Mutating an antibody Fv against a DUF433 domain-containing protein

The starting design is an antibody Fv modelled against a DUF433 domain-containing protein from the Bacteroidota/Chlorobiota group.

Target sequence: MTARQSIQIDPEVLGGTPVFSGTRVAIQTLFDYLETSSLNDFLEGYPSVSREQAETVIELASKLLNTFSTEYEGVA

Starting design: VH: QVQLQQSGAELMNPGASVKISCKSTGYTFTRYFIEWVKQRPGHGLEWMGEIYPGLGKVNHNEKFKGKAIFTADASSNTAYMELSSLTSEDSAVYYCARDDFSSGYGMAYWGQGTLVTVSA VL: DVLMTQTPLSLPVSLGDQASISCRSSQTPPRFQPNIFFEWYLQKPGQSPKLLIYKVSNRFSGVPDRVSGSGSGTDFTLKISRVEAEDLGVYYCFQILDTTLTFGGGTKLEIK

Modelled complex:
Amino acid sequence: MTARQSIQIDPEVLGGTPVFSGTRVAIQTLFDYLETSSLNDFLEGYPSVSREQAETVIELASKLLNTFSTEYEGVA
Amino acid sequence: QVQLQQSGAELMNPGASVKISCKSTGYTFTRYFIEWVKQRPGHGLEWMGEIYPGLGKVNHNEKFKGKAIFTADASSNTAYMELSSLTSEDSAVYYCARDDFSSGYGMAYWGQGTLVTVSA
Amino acid sequence: DVLMTQTPLSLPVSLGDQASISCRSSQTPPRFQPNIFFEWYLQKPGQSPKLLIYKVSNRFSGVPDRVSGSGSGTDFTLKISRVEAEDLGVYYCFQILDTTLTFGGGTKLEIK
């Protein structure tokens, strides 16, 4: 599952707030849960979001952080 | 301009099936939920379920699982609801509406309604 | 099992009166829900419902200032400060809680 299949960013959708595709749930809500709770707790609270979608988003975020970390060390 | 145009009234025999269409124009059909709402004569509005046409993802009111089937055809920008095993309890006006979740609005755009009458 | 309790069922008024309609949800919103998806609709005889209020308190385009919404948690209210003839009809509240979407039973606003 790709980022495009998991995430919708559209100025016409919640003013451009990123949401999980096919849901009304903002991507930020997942990360708010992960600060103090678990992925399982998030999926129980928001059954419209599939585990695959949530895991894809988490994996994407990890890859982006790794890319930025590498880019910052390379810039100097 | 956003418009939802429903198919015409239906007079049906008990036990038959009927398929109601909801044709959308003026927006990107695959990016919005289509809601289906039932209203029996003299009764209030009852949410039946929804479809997200971009994924074909359906969410039912539990009461209508087994009664209503929701589908969508992106090539024609049309959502469908099929009612099976019709009884007099199914005699109602059925509305489709676009959930305008994108702007935080609710159902700002409604079809005109389709009257289904099931003969006694 | 009522998931959305709307009161009163009938609200007779004189023109110019203030009207108040209440909805109570039996469900608590999910944790960290940043938007409250609670809406009010007006349906006049022979017409499709029309959106009045979204996100609890925001008026939809063309809805006059005398119509206002408020609430939080499980309790929500629609107020009409000075009822006019165009306000008559049946009002419905509607709530979206992720996969649970529920109308209230309706309130008929009518002339005494």

All structures here are predicted, and each outcome is computed from the interface rather than measured. Numbering runs sequentially along each chain, without an antibody scheme. Binder residues are marked VH or VL, and unmarked residues belong to the target.

The Fv surrounds the target's Arg24, which forms salt bridges with VH Glu35, VH Glu50 and VH Asp99. On one side, VH covers loop residues from Gln8 to Gly15 and Ser21 to Thr23. On the other, VL meets the helix carrying Asp32 and Tyr33 and the loop from Tyr46 to Ser48. Each trial mutates the best design so far, called the parent sequence.

1. VH Phe33 rests on Thr23 and Arg24, VH Phe101 rests on Leu14 and Arg24, and VL Pro34 grazes Thr29. What happens with VH F33T, VH F101D and VL P34V? Computed binding goes down sharply, and the parent sequence stays. The variant cannot be placed reliably on the target, so its contacts are unknown. Removing both aromatic rings may strip away cover around Arg24.

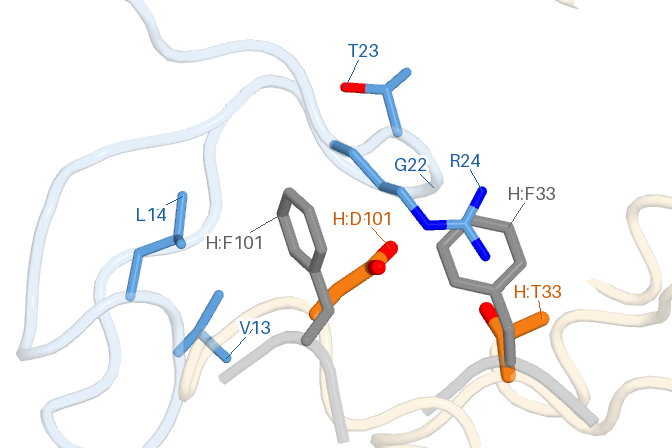
VH F101D and VH F33T, overlaid on the parent's pose near Leu14, Thr23 and Arg24, with old side chains gray, new ones orange and target residues blue. Dashes in these pictures mark polar contacts in a single prediction; the text goes by what most predictions agree on, which may be fewer bonds.

2. What about VH F101P, at that same ring beside Leu14 and Arg24, with VL F32I, which replaces a ring lying on Asp32 and Tyr33? Computed binding goes up, and both mutations enter the parent sequence. VH Pro101 keeps the Arg24 contact, while VL Ile32 keeps its packing and adds hydrogen bonds from its backbone to Tyr33 and Tyr46. Nearby, Asp10 trades a salt bridge with VH Arg31 for a hydrogen bond with VH Tyr32. The loops may be better seated, though neither mutation can be credited alone.

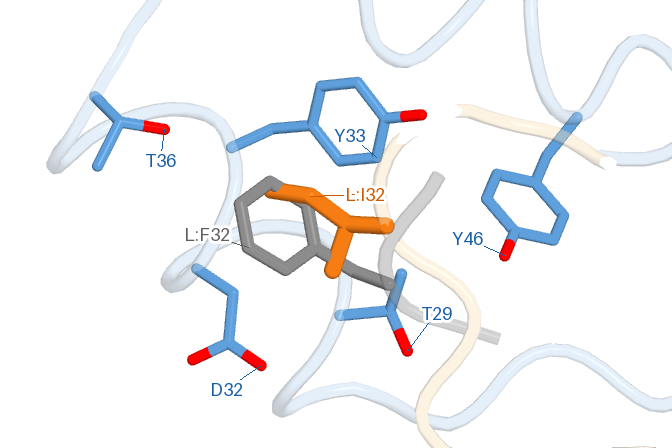
VL F32I beside Asp32, Tyr33 and Tyr46.

3. VH Tyr52 hydrogen-bonds to Gln8, VH Lys57 bonds to the backbones of Gly22 and Ser48, and both lean on Gly22. What do VH Y52L and VH K57L do? They send computed binding far down and are discarded. No dependable pose emerges. Leucine side chains cannot form hydrogen bonds, so the loss of polar anchors is a plausible cause.

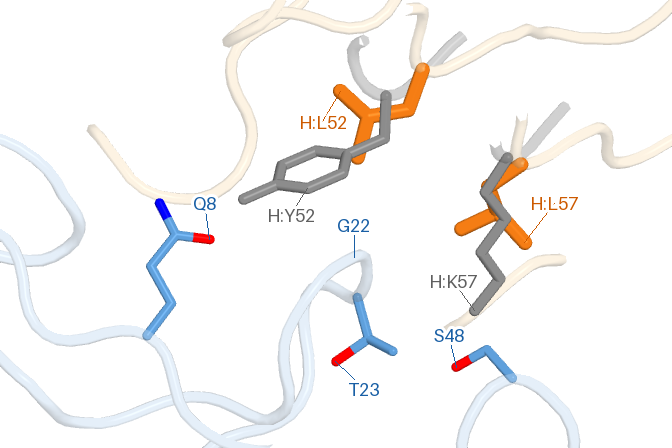
VH Y52L and VH K57L with Gln8, Gly22 and Ser48.

4. VH Thr28 hydrogen-bonds to Glu12, and VL Phe37 lies against Arg24. How do VH T28I and VL F37W fare? Computed binding goes down, so neither is kept. VH Ile28 touches Pro11 instead, and VL Trp37 still meets Arg24. The added packing may not repay the lost hydroxyl bond, or the larger ring may fit less well.

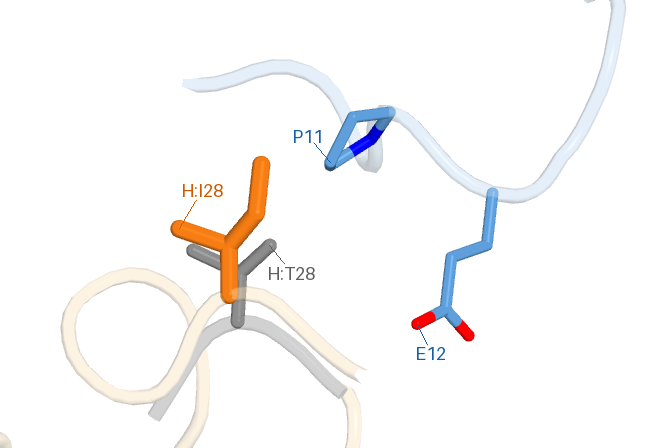
VH T28I next to Pro11 and Glu12.

5. VL Pro30 sits on Tyr46, while Arg24 has VL Phe37 against it and VL Leu101 just within reach. What follows from VL P30F, VL F37L and VL L101P? Computed binding falls steeply, leaving the parent sequence unchanged. The pose is too uncertain to read contacts from. Proline restricts the backbone, so removing one and introducing another could reshape the VL loops.

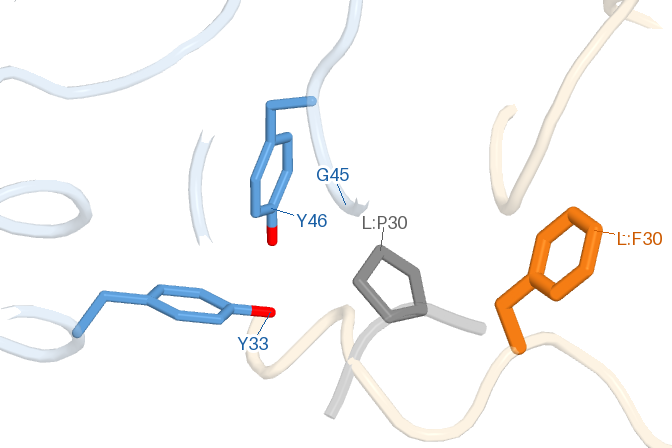
VL P30F, overlaid on the parent's pose near Tyr33, Gly45 and Tyr46.

6. VH Tyr32 hydrogen-bonds to Asp10, VH Phe33 covers Thr23 and Arg24, and VL Pro34 meets Thr29. What is the effect of VH Y32I, VH F33I and VL P34I? Computed binding goes down, and the set is dropped. The pose shifts: VH Ile32 has no lasting contact, VH Ile33 retains only Arg24, and hydrogen bonds to Gln8 disappear. Those losses probably outweigh gains such as VL Ile34 reaching Gln28.

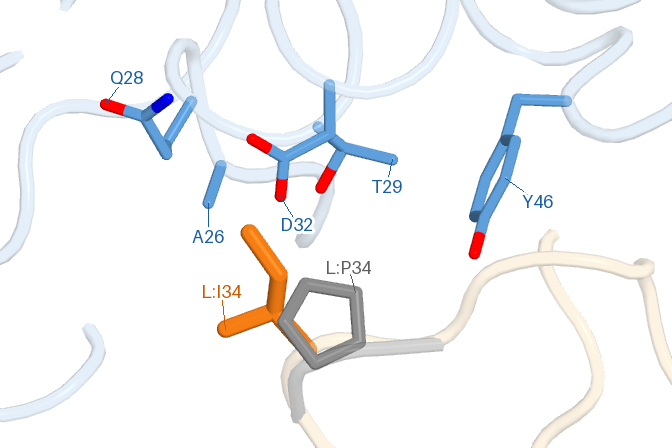
VL P34I among Gln28, Thr29 and Asp32.

7. VL Ile32 packs against Asp32 and Tyr33 and bonds through its backbone to Tyr33 and Tyr46, while VL Gln33 skims Tyr46. What comes of VL I32H and VL Q33H? The pair takes computed binding down and is set aside. VL His32 keeps only the Tyr33 packing, and VL His33 finds no steady partner. The loss of backbone bonds suggests that side chains here help position the main chain.

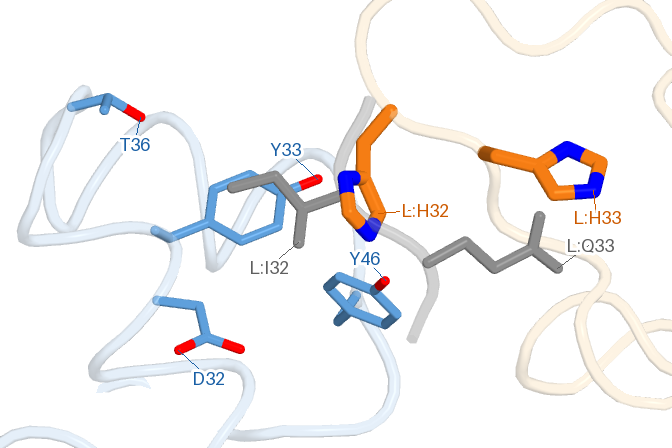
VL I32H and VL Q33H near Asp32, Tyr33 and Tyr46.

8. VH Arg31 hydrogen-bonds with Gln8 and Ile9, while VH Ser102 touches Val19 and shares a backbone hydrogen bond with Thr17. What happens with VH R31S and VH S102Y? Computed binding goes up, and this becomes the parent sequence. VH Tyr102 spreads across Gln8, Ile9, Asp10, Pro11 and Val19. VH Ser31, VH Thr28 and VH Tyr32 all settle against Pro11, although VH Tyr52 leaves Gln8. The broad ring seems to suit this loop surface, and the smaller serine may make room for it.

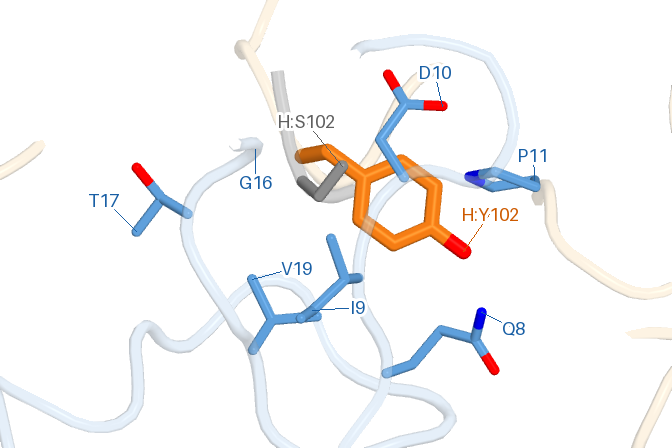
VH S102Y with Gln8, Ile9, Asp10, Pro11 and Val19.

9. VH Leu55 rests on Ser21, and VH Asp100 sits near the similarly charged Asp10. What do VH L55F and VH D100L bring? Computed binding goes down, so the parent sequence stands. VH Phe55 reaches Gln8, Ser21 and Gly22, and VH Leu100 meets Val13. However, VH Thr28 and VH Ser31 leave Pro11, and VH Tyr32 loses its bond to Asp10. These losses may cost more than relieving the repulsion gains.

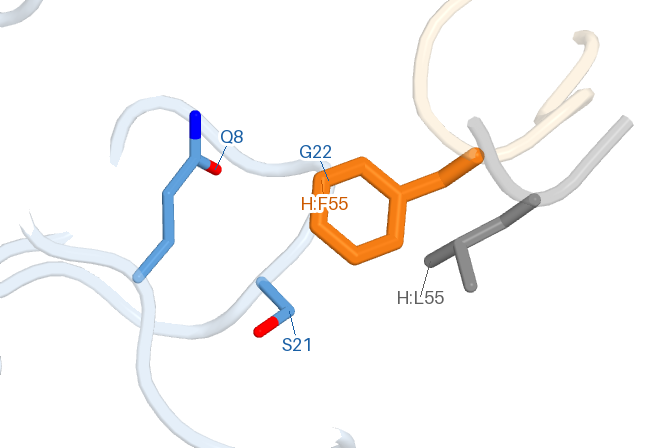
VH L55F beside Gln8, Ser21 and Gly22.

10. VH Tyr102 covers Gln8 through Pro11 and Val19, VL Ile32 holds Asp32, Tyr33 and Tyr46, and VL Asn35 has no regular partner. How do VH Y102K, VL I32L and VL N35Y compare? Computed binding goes down a long way, and none is kept. VH Lys102 misses Pro11 and Val19, VL Leu32 lacks the backbone hydrogen bonds, and VL Tyr35 only brushes Thr17. Shape appears to matter, since lysine offers no flat face and leucine branches differently from isoleucine.

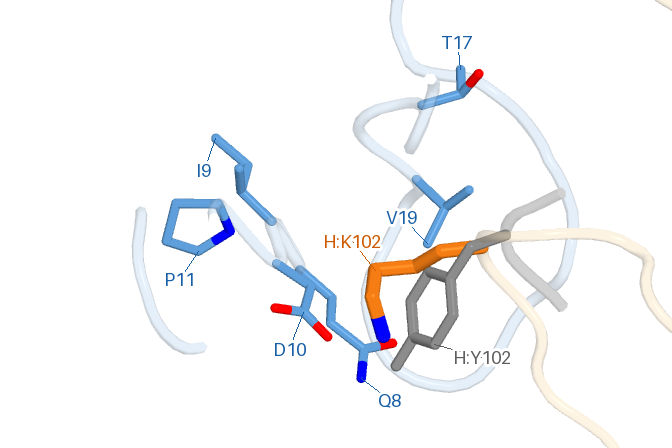
VH Y102K with Gln8, Ile9, Asp10, Pro11 and Val19.

11. VH Arg98 forms a salt bridge with Glu12, VH Asp100 remains near Asp10, and VH Tyr105 makes no steady contact. What results from VH R98K, VH D100N and VH Y105E? Computed binding goes up, and all three join the parent sequence. VH Asn100 grazes Asp10, while VH Lys98 and VH Glu105 have no lasting target contact. VH Thr28 gains hydrogen bonds to Glu12, though VH Tyr32 loses its own. Asparagine plausibly removes repulsion while preserving size and polarity, but its contribution is not isolated.

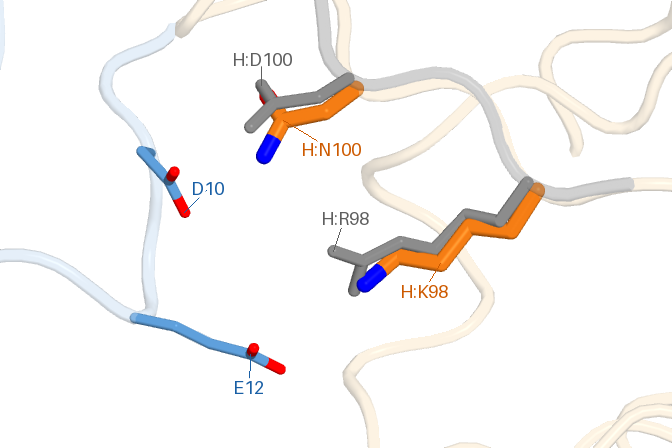
VH R98K and VH D100N near Asp10 and Glu12.

12. VL Ile32 engages Asp32, Tyr33 and Tyr46, while VL Asp98 lies along Tyr46 to Ser48, hydrogen-bonding to the serine's backbone and side chain. What about VL I32M and VL D98N? They bring computed binding down and are left behind. VL Met32 touches only Tyr33. VL Asn98 keeps Pro47 but leaves Ser48 for the Gly45 backbone. A carboxylate may be better than an amide at accepting hydrogen bonds from Ser48.

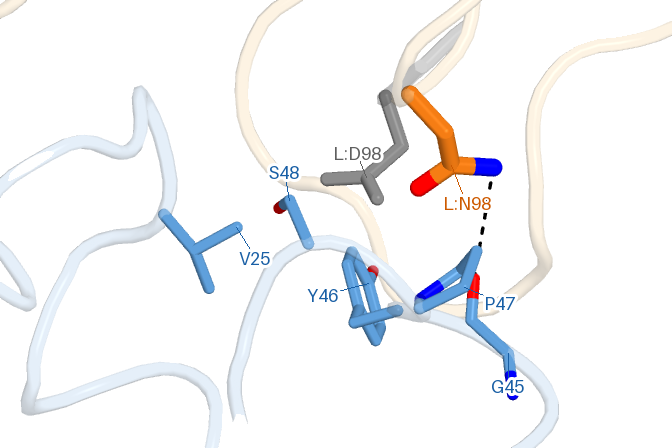
VL D98N beside Gly45, Tyr46, Pro47 and Ser48.

13. VH Leu55 touches Ser21, VL Pro30 rests on Gly45 and Tyr46, and VL Arg31 hydrogen-bonds to Tyr33, Thr36 and Ser37. Where do VH L55M, VL P30E and VL R31D lead? Computed binding goes down, and the parent sequence is retained. VH Met55 still meets Serine 21, but neither new acid holds the target, and VL Ile32 loses its packing. Negative charge may be unwelcome near the helix bearing Asp32.

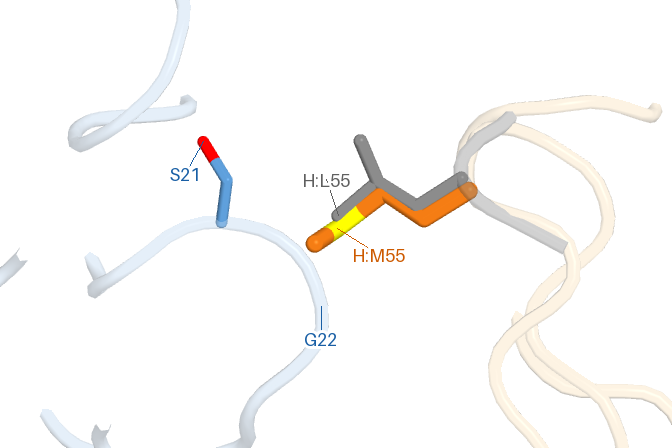
VH L55M next to Ser21 and Gly22.

14. VH Tyr32 bonds to Asp10 and lies along Asp10 to Glu12, VH Asn100 skims Asp10, and VL Arg31 bonds to Tyr33, Thr36 and Ser37. What do VH Y32D, VH N100H and VL R31V change? Computed binding moves down, so they are not adopted. VH His100 bonds to Asp10 and reaches Val13, but VH Asp32 disengages and VL Val31 merely brushes Tyr33. Placing an acid by an acidic loop and removing the arginine's bonds could both contribute.

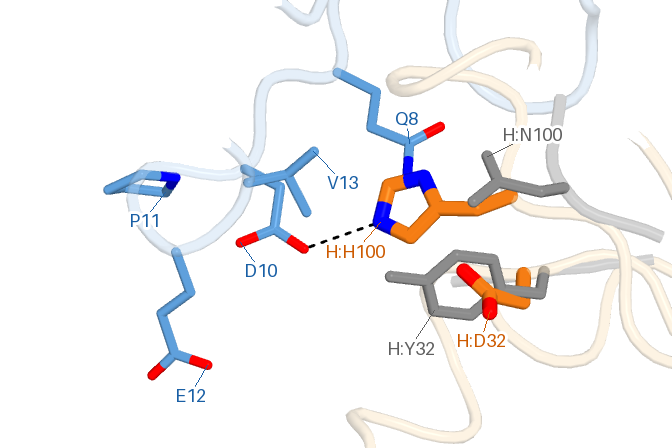
VH Y32D and VH N100H with Asp10, Pro11, Glu12 and Val13.

15. With VH Asn100 just reaching Asp10 and VL Pro34 resting on Thr29, how do VH N100L and VL P34A turn out? Computed binding goes down sharply, and both are dropped. VH Leu100 presses against Asp10, VL Ala34 hardly reaches Thr29, and VH Tyr102 leaves Gln8. Covering a carboxylate with a nonpolar group or loosening the VL loop may hurt, but the contacts do not fully explain so large a fall.

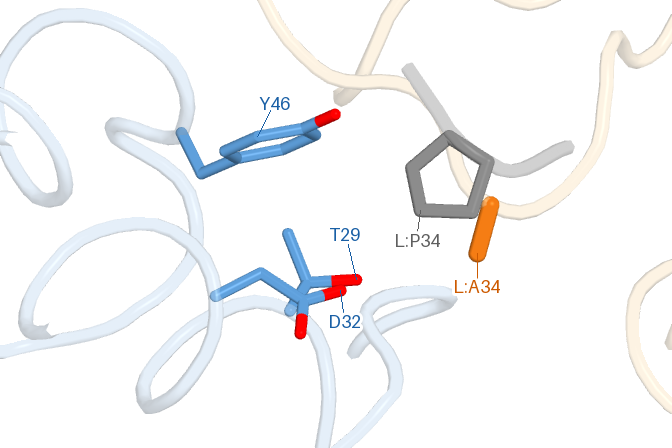
VL P34A near Thr29, Asp32 and Tyr46.

16. VH Pro101 sits on Arg24, VL Asp98 holds Tyr46 to Ser48, and VL Thr99 lies against Pro47 and Ser48. What happens with VH P101V, VL D98S and VL T99A? Computed binding goes far down, and the parent sequence stays. VH Val101 still meets Arg24, but VL Ser98 retains only Pro47 and VL Ala99 loses steady contact. The shorter VL side chains probably give up the hold on Ser48.

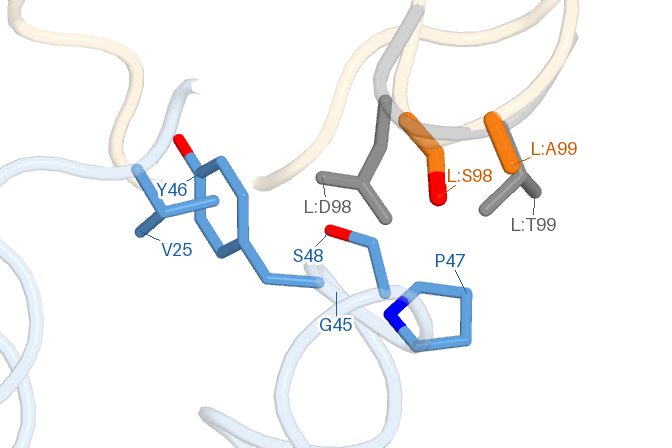
VL D98S and VL T99A beside Tyr46, Pro47 and Ser48.

The best design overall comes from trial 11, with computed binding far above the start. It carries VH R31S, R98K, D100N, F101P, S102Y and Y105E, together with VL F32I.

Final design: VH: QVQLQQSGAELMNPGASVKISCKSTGYTFTSYFIEWVKQRPGHGLEWMGEIYPGLGKVNHNEKFKGKAIFTADASSNTAYMELSSLTSEDSAVYYCAKDNPYSGEGMAYWGQGTLVTVSA VL: DVLMTQTPLSLPVSLGDQASISCRSSQTPPRIQPNIFFEWYLQKPGQSPKLLIYKVSNRFSGVPDRVSGSGSGTDFTLKISRVEAEDLGVYYCFQILDTTLTFGGGTKLEIK

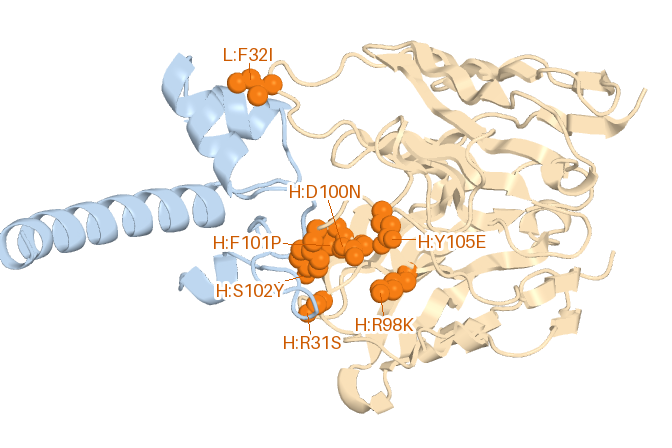
The whole final complex, with the target pale blue, the binder pale orange and side chains that differ from the start as orange spheres.

What does this target want from a binder? Since mutations always come in groups, preferences at single positions are inferences. The predictions favor enclosing Arg24 with the acids VH Glu35, VH Glu50 and VH Asp99, which no trial alters, and with nonpolar packing from VH Phe33, VH Pro101, VL Phe37 and VL Ile96. Beside Gly22, they favor keeping VH Tyr52 and the hydrogen-bond donor VH Lys57. Along Gln8 to Glu12, they favor tyrosines at VH 32 and 102, small hydroxyl-bearing residues at VH 28 and 31, and a compact neutral amide at VH 100.

On the VL side, the predictions favor prolines at VL 30 and 34, arginine at VL 31 to reach Thr36 and Ser37, and isoleucine at VL 32, the only residue tried there that makes the backbone bonds to Tyr33 and Tyr46. Pro47 and Ser48 suit the carboxylate of VL Asp98 with VL Thr99 alongside. The predictions argue against acids facing Asp10, Glu12 or the Asp32 helix, against shrinking the side chains at Ser48, and against trading established hydrogen bonds for extra nonpolar bulk.